# Mutations in a nanobody designed against a DUF4160 protein

The target is a DUF4160 domain-containing protein from Eubacteriales.

Target sequence: MPQIFKFGGYIIFFWSNENKPTEPIHIHIAKHDPRANSTKVWITKKGKTLVCNNNSQIPSKDLRKLLVFIEANSKEIMEKWYEYFGEITYYC

Starting nanobody, numbered sequentially: QLQLVESGGGLVQAGGSLRLSCTASGSTGNSGWFRQGPGKEREFVAYIIIDIDYTYYADSVKGRFTISRDNAKNTLYLQMNSLKSEDTAVYYCAAFSESDPDFLVWGKGTRVTVSS

Predicted starting complex, target first:
Amino acid sequence: MPQIFKFGGYIIFFWSNENKPTEPIHIHIAKHDPRANSTKVWITKKGKTLVCNNNSQIPSKDLRKLLVFIEANSKEIMEKWYEYFGEITYYC
Amino acid sequence: QLQLVESGGGLVQAGGSLRLSCTASGSTGNSGWFRQGPGKEREFVAYIIIDIDYTYYADSVKGRFTISRDNAKNTLYLQMNSLKSEDTAVYYCAAFSESDPDFLVWGKGTRVTVSS
Repeated sequence: MPQIFKFGGYIIFFWSNENKPTEPIHIHIAKHDPRANSTKVWITKKGKTLVCNNNSQIPSKDLRKLLVFIEANSKEIMEKWYEYFGEITYYC
Repeated sequence: QLQLVESGGGLVQAGGSLRLSCTASGSTGNSGWFRQGPGKEREFVAYIIIDIDYTYYADSVKGRFTISRDNAKNTLYLQMNSLKSEDTAVYYCAAFSESDPDFLVWGKGTRVTVSS
């Protein structure tokens, strides 16, 4: 499980998936304890965020700041994803 | 399977307004609007995160477009004001399914043409 960033007491990360072809690029957000169903966010080709779900129940104020931070650092997220998986695809 | 149907597209003069609708066959999660102009890639326009009631927009449309929902009607809206020729595109709605939240469902699109 690569942790990409820590921000505002939250962990921003992605799972390694050794059993399936790589999904389109996405990250998860958790406060303390990363889980399979942690908040999931897709990253667009232009570096915007699409929140799939907010299962970690991140408060509105914190999630807004996290999304701004993630979008500002989307290039580094894409680079780390590519380093790990050797490929990168996008929903949009 | 969740299905999305856009409507409200058409021909409109520059400076005019248009309201797009996207009706879902069932409950949706987070959702938004995208568009594809002639010879361009599909691009983000507007998005809603429903559980925190938060909306955000592409810079090119901020201040002119407003996204909204009517949950009772399973309908997503895009109010487009002060339209410009560069807003000419096929507009798509997209939503995450509540039953399969890892999967983004797309509508067929509705064409908007902004004439000078």

All structures and binding effects described here are computed, not measured.

(1) The first nanobody variant has glutamine in place of Asp51, isoleucine in place of Tyr54 and methionine in place of Phe96. On the target, the aspartate hydrogen-bonds to Asn54, the tyrosine lies against Arg64, and the phenylalanine covers Trp42 and Cys52. The variant is far inferior by the score to the starting design, which remains the baseline. No reliable pose emerges to show why.

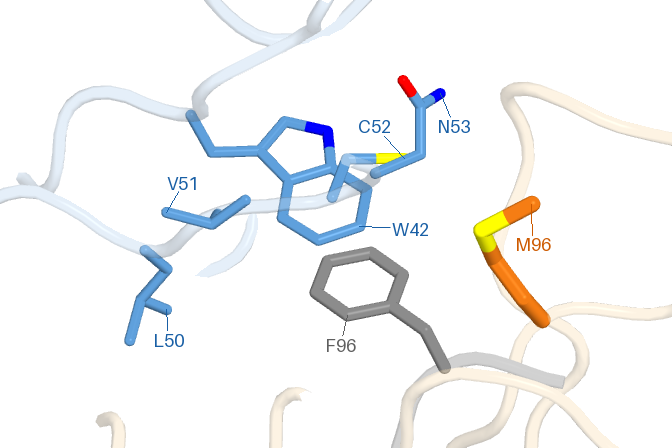
Methionine (orange) in place of binder Phe96 (gray), with target residues including Trp42 and Cys52 in blue. The close-ups each come from a single predicted structure, whose polar contacts are dashed; the text counts only contacts that most of the models share.

(2) The binder takes arginine in place of both Ile50 and Glu98, neither of which steadily touches the target. The pair is predicted to impair binding severely. The binder's placement becomes uncertain, which the original contacts do not explain.

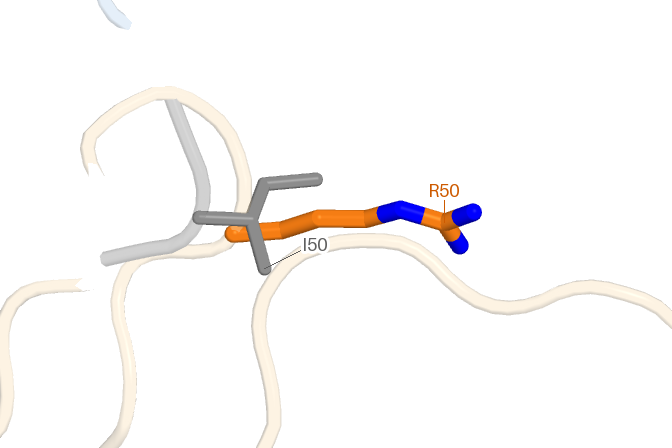
Arginine in place of binder Ile50, with no target residue close enough to draw.

(3) This variant has leucine in place of Tyr54, which meets target Arg64, and valine in place of Phe96, which meets target Trp42 and Cys52. It is superior by the score and becomes the baseline. Both new residues keep those partners. Binder Leu104 gains target Trp42 and takes over a backbone hydrogen bond to target Tyr91 from binder Asp102, which forms one to target Lys40. Smaller aliphatic groups may let the surfaces settle together.

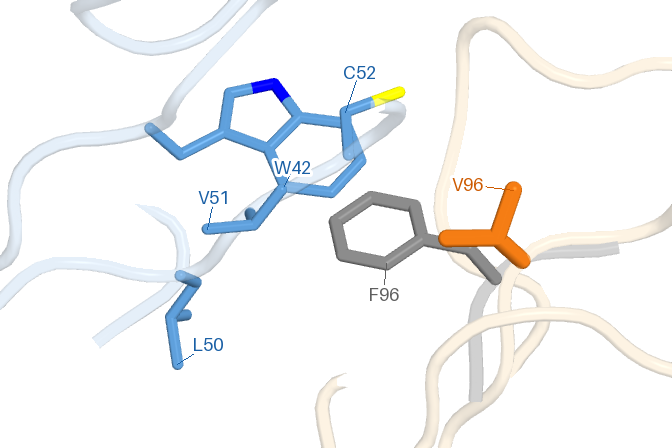
Valine in place of binder Phe96, with target Trp42 and Cys52.

(4) The mutations are threonine in place of Asp51, valine in place of Ile52 and methionine in place of Val96. On the target, the aspartate bonds to Asn54, the isoleucine touches Ser60 and Leu63, and the valine meets Trp42 and Cys52. Predicted binding is greatly impaired. No dependable pose results, so the cause is unresolved.

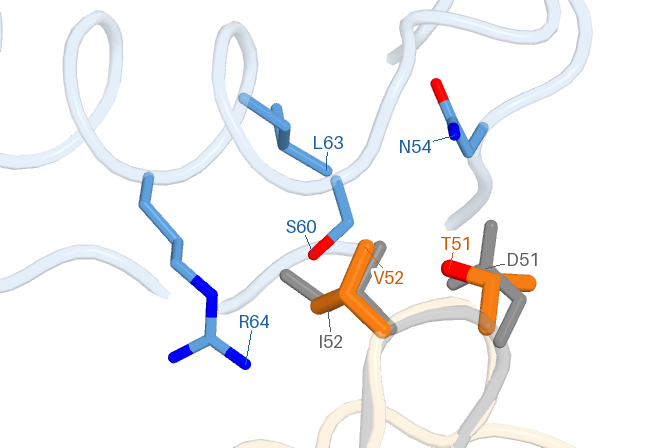
Binder Val52 and Thr51 overlaid on the earlier pose, with target Asn54, Ser60 and Leu63.

(5) The binder receives phenylalanine in place of Tyr47 and tyrosine in place of both Ile49 and Asp51. The original residues contact target Leu50, Val51 and Asn54. This variant is far inferior by the score and cannot be placed reliably. Phenylalanine lacks the hydroxyl for bonding to the target Val51 backbone, and the added rings may crowd the site.

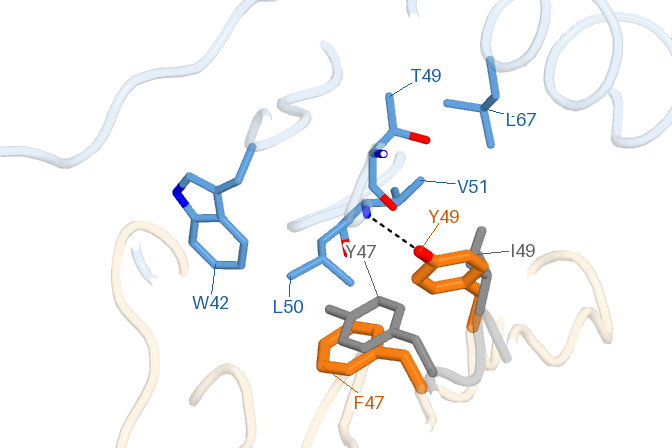
New binder residues Tyr49 and Phe47, with target Leu50 and Val51.

(6) Valine stands in place of Ile49, which rests on target Val51, and serine in place of Thr55, which has no steady partner. The mutations are predicted to improve binding and join the baseline. Binder Val49 keeps the same contact and Ser55 gains none, so the contacts leave the improvement unexplained.

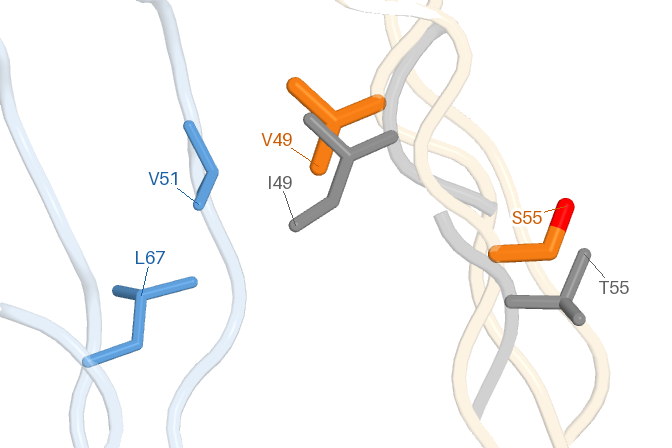
New binder residues Val49 and Ser55, with target Val51 and Leu67.

(7) This variant has methionine in place of Ser31, glutamate in place of Asp102 and leucine in place of Phe103. The serine lacks steady contact, the aspartate forms a salt bridge and backbone hydrogen bond with target Lys40, and the phenylalanine grazes target Trp42 and Tyr91. Superior by the score, the variant becomes the baseline. Binder Glu102 leaves target Lys40 to lie on target Trp42 and Cys52 and hydrogen-bond to Asn53, plausibly because its extra methylene adds reach and nonpolar surface. Met31 and Leu103 add no contacts, though they may contribute. Binder Ser55 and Tyr56 gain hydrogen bonds to target Arg64 and Val51, while binder Asn30 and Asp51 lose theirs to target Cys52 and Asn54.

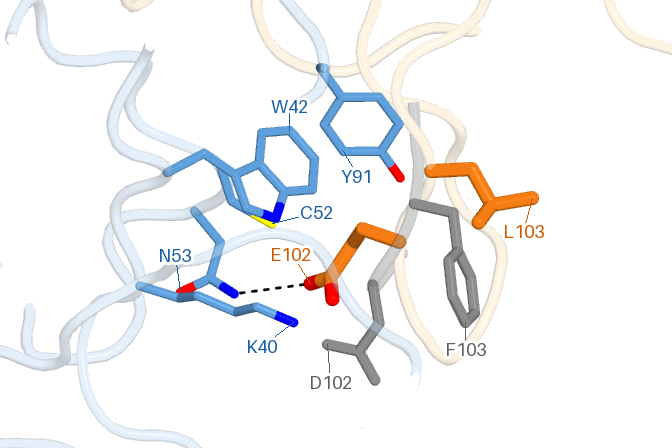
New binder residues Glu102 and Leu103, with target Lys40, Trp42 and Asn53.

(8) Aspartate goes in place of Glu102, which contacts target Trp42, Cys52 and Asn53, and tyrosine in place of Leu103, which brushes target Trp42 and Tyr91. The pair is predicted to impair binding greatly. Asp102 returns to target Lys40, and Tyr103 remains peripheral. The salt bridge seems a poor exchange for glutamate's packing and hydrogen bond.

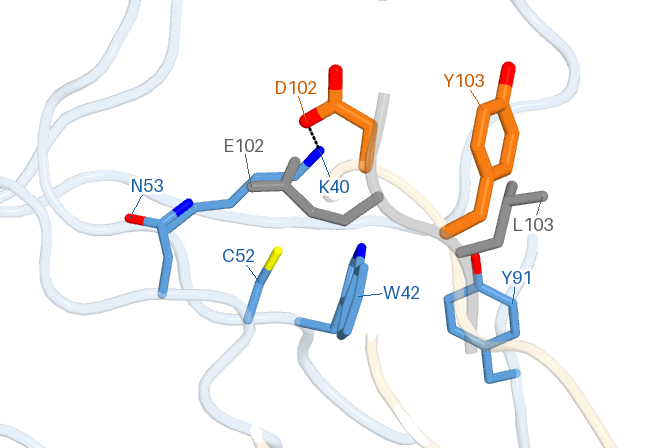
New binder residues Asp102 and Tyr103, with target Lys40, Trp42 and Tyr91.

(9) The binder has glutamate in place of Tyr56 and tyrosine in place of Glu102. On the target, the original tyrosine bonds to the Thr49 and Val51 backbone and touches Leu67, while the original glutamate contacts Trp42, Cys52 and Asn53. By the score the variant is far inferior, and its pose is uncertain. Glutamate at 56 probably cannot reproduce the ring's reach and packing.

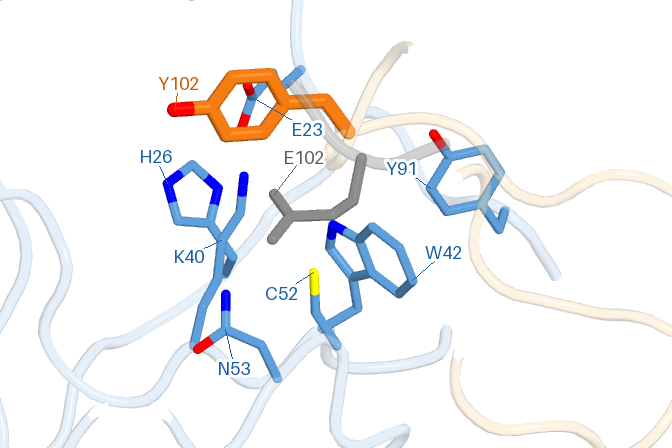
Tyrosine in place of binder Glu102, overlaid on the earlier pose, with target Lys40, Trp42 and Asn53.

(10) Arginine appears in place of Ser55, whose backbone bonds to target Arg64, and valine in place of Leu103, which skims target Trp42 and Tyr91. Modelled binding is sharply impaired. The pose shifts, neither new residue holds a contact, and binder Phe34 loses target Leu50 and Cys92. Positive charge near target Arg64 may contribute.

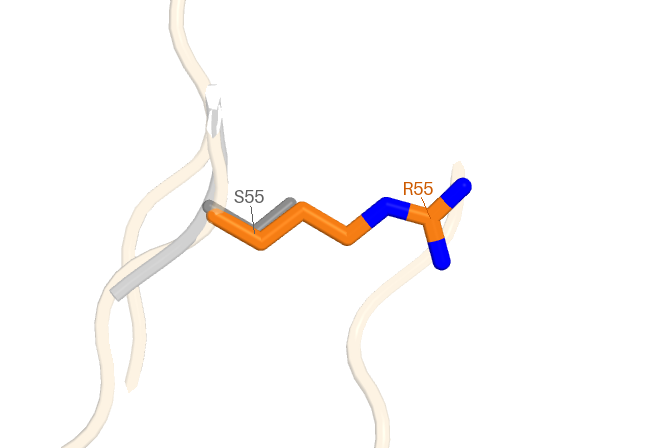
Arginine in place of binder Ser55, with the old binder overlaid on the new pose and no target residue close enough to draw.

(11) The mutations are glutamate in place of Asp51, isoleucine in place of Leu54 and phenylalanine in place of Leu104. The old residues respectively graze target Asn54, touch target Leu63 and Arg64, and touch target Trp42 and Tyr91. The result is far inferior by the score. Ile54 and Phe104 keep their packing partners, but the backbone bond to target Tyr91 disappears, and binder Glu102 leaves target Trp42 and Cys52 for Lys40, near the like-charged target Glu23. The bulkier Phe104 may displace its loop.

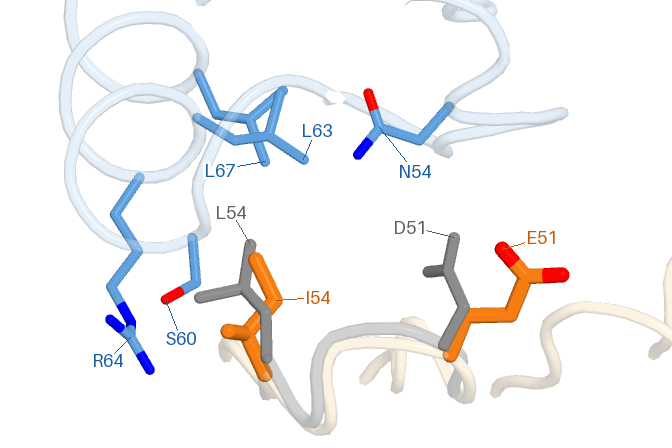
New binder residues Ile54 and Glu51, with target Asn54, Leu63 and Arg64.

(12) This variant has tyrosine in place of Leu54, aspartate in place of Glu102 and phenylalanine in place of Leu103. Leu54 touches target Leu63 and Arg64, Glu102 engages target Trp42, Cys52 and Asn53, and Leu103 makes only glancing contact. The set is predicted to impair binding heavily. Asp102 pairs with target Lys40, while Tyr54 trades target Leu63 for Leu67, which binder Tyr56 loses. The two rings may compete for space.

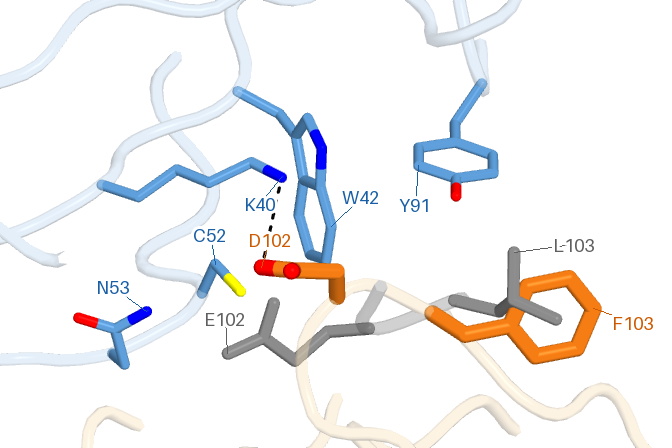
New binder residues Asp102 and Phe103, with target Lys40, Trp42 and Tyr91.

(13) Threonine sits in place of Ser55, a backbone partner of target Arg64, and aspartate in place of Glu102, which meets target Trp42, Cys52 and Asn53. The variant is inferior by the score. Thr55 preserves the backbone bond, suggesting that the cost lies with Asp102, which bonds instead to target Lys40 and Tyr91 and approaches the negative charge of target Glu23.

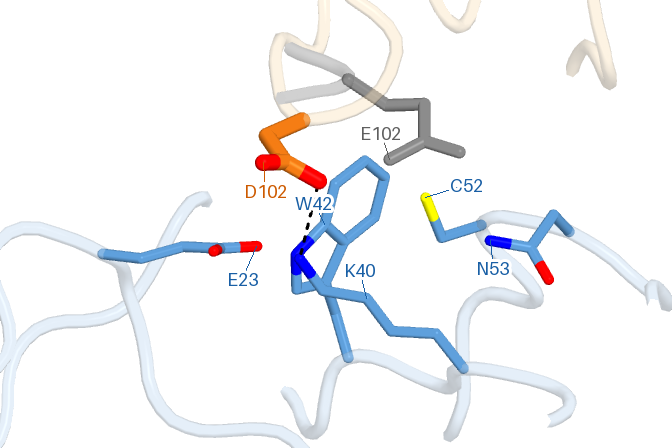
Aspartate in place of binder Glu102, with target Glu23, Lys40 and Trp42.

(14) The binder carries valine in place of Tyr47, asparagine in place of Ser55 and arginine in place of Leu103. On the target, the tyrosine covers Leu50 and bonds to Val51, the serine bonds to Arg64, and the leucine brushes Trp42 and Tyr91. Predicted binding is severely impaired, with no trustworthy pose. Losing the tyrosine's ring and hydroxyl is one plausible cause.

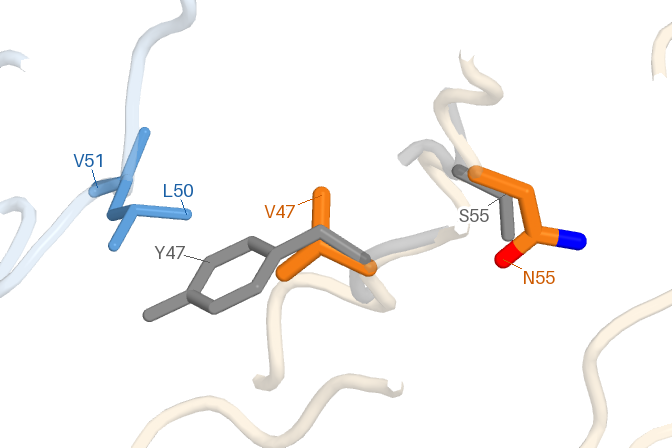
Binder Val47 and Asn55 overlaid on the earlier pose, with target Leu50 and Val51.

(15) Phenylalanine goes in place of Val96 and aspartate in place of Glu102, both of which rest on target Trp42 and Cys52. The variant is far inferior by the score. Phe96 adds target Leu50, but binder Leu104 loses target Trp42, and Asp102 pairs with target Lys40 near Glu23. Crowding and charge repulsion may outweigh the added packing.

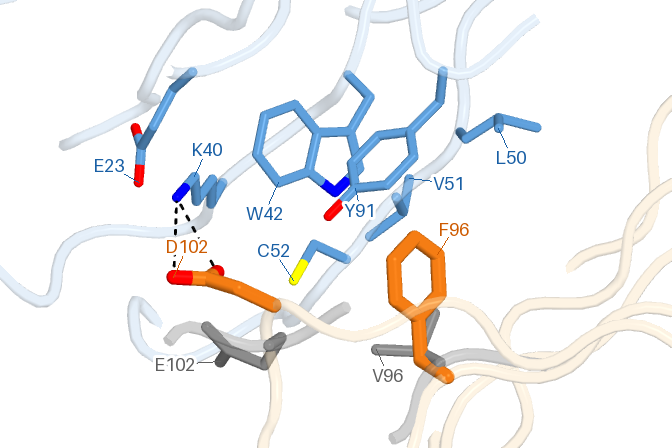
New binder residues Asp102 and Phe96, with target Glu23, Lys40, Trp42 and Leu50.

(16) This variant has phenylalanine in place of Val49, which touches target Val51, and tyrosine in place of Ser55, which bonds to target Arg64. It is predicted to impair binding greatly. No reliable complex emerges, perhaps because the rings lack room.

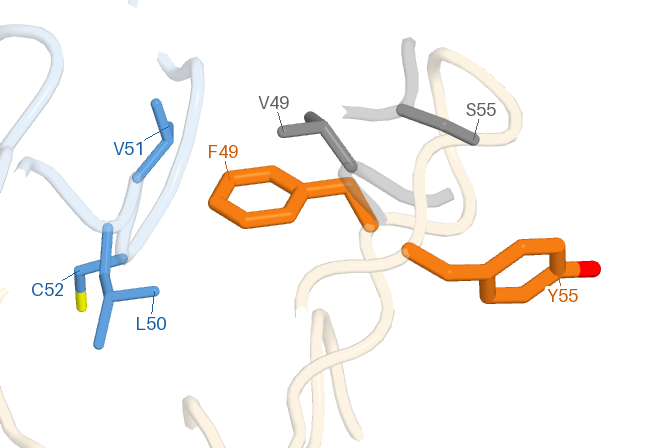
New binder residues Phe49 and Tyr55, with target Leu50, Val51 and Cys52.

(17) Leucine stands in place of Asn30, which bonds to the target Val51 backbone, and glutamine in place of Asp51, which grazes target Asn54. The variant is far inferior by the score, and its placement is unresolved. Leucine's inability to make a side-chain hydrogen bond may be part of the reason.

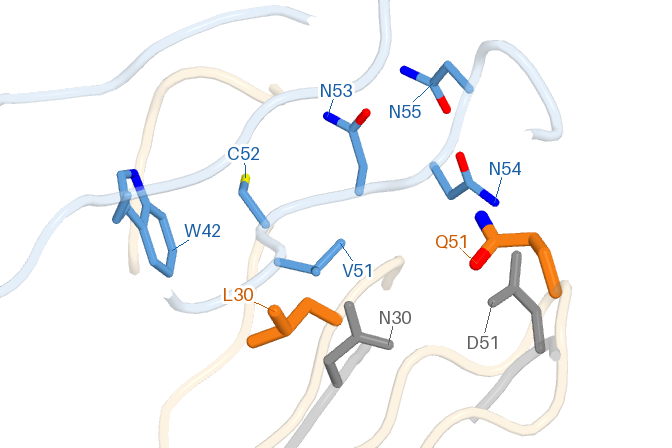
New binder residues Leu30 and Gln51, with target Val51, Cys52 and Asn54.

The best design is variant 7, far superior by the score to the starting nanobody. It carries Met31, Val49, Leu54, Ser55, Val96, Glu102 and Leu103.

Final sequence: QLQLVESGGGLVQAGGSLRLSCTASGSTGNMGWFRQGPGKEREFVAYIVIDIDLSYYADSVKGRFTISRDNAKNTLYLQMNSLKSEDTAVYYCAAVSESDPELLVWGKGTRVTVSS

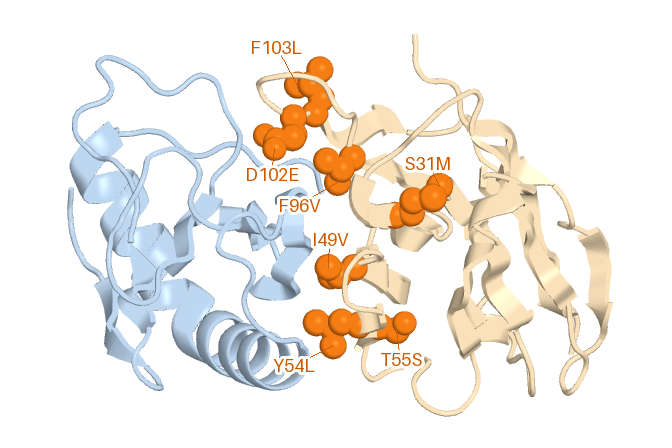
The final complex, with the target pale blue, the binder pale orange and the mutated side chains as orange spheres.

The predictions favor a binder that both covers and hydrogen-bonds to the target strand from Thr49 to Cys52. Binder Asn30, Tyr47 and Tyr56 supply polar groups for its backbone, while Phe34, Phe44 and Trp106 provide aromatic packing around target Leu50 and Cys92. Compact aliphatic residues are favored nearby: Val49 on target Val51, Ile52 and Leu54 on the target helix around Leu63, and Val96 and Leu104 on target Trp42. At binder position 102, glutamate reaching target Trp42, Cys52 and Asn53 is preferred to aspartate paired with Lys40.

The predictions disfavor aromatic residues at binder positions 49, 54, 96 and 104, large side chains at 55, replacement of Asp51, and removal of the groups that bond to the target backbone. Because no mutation is tested alone, each preference is an inference from combinations.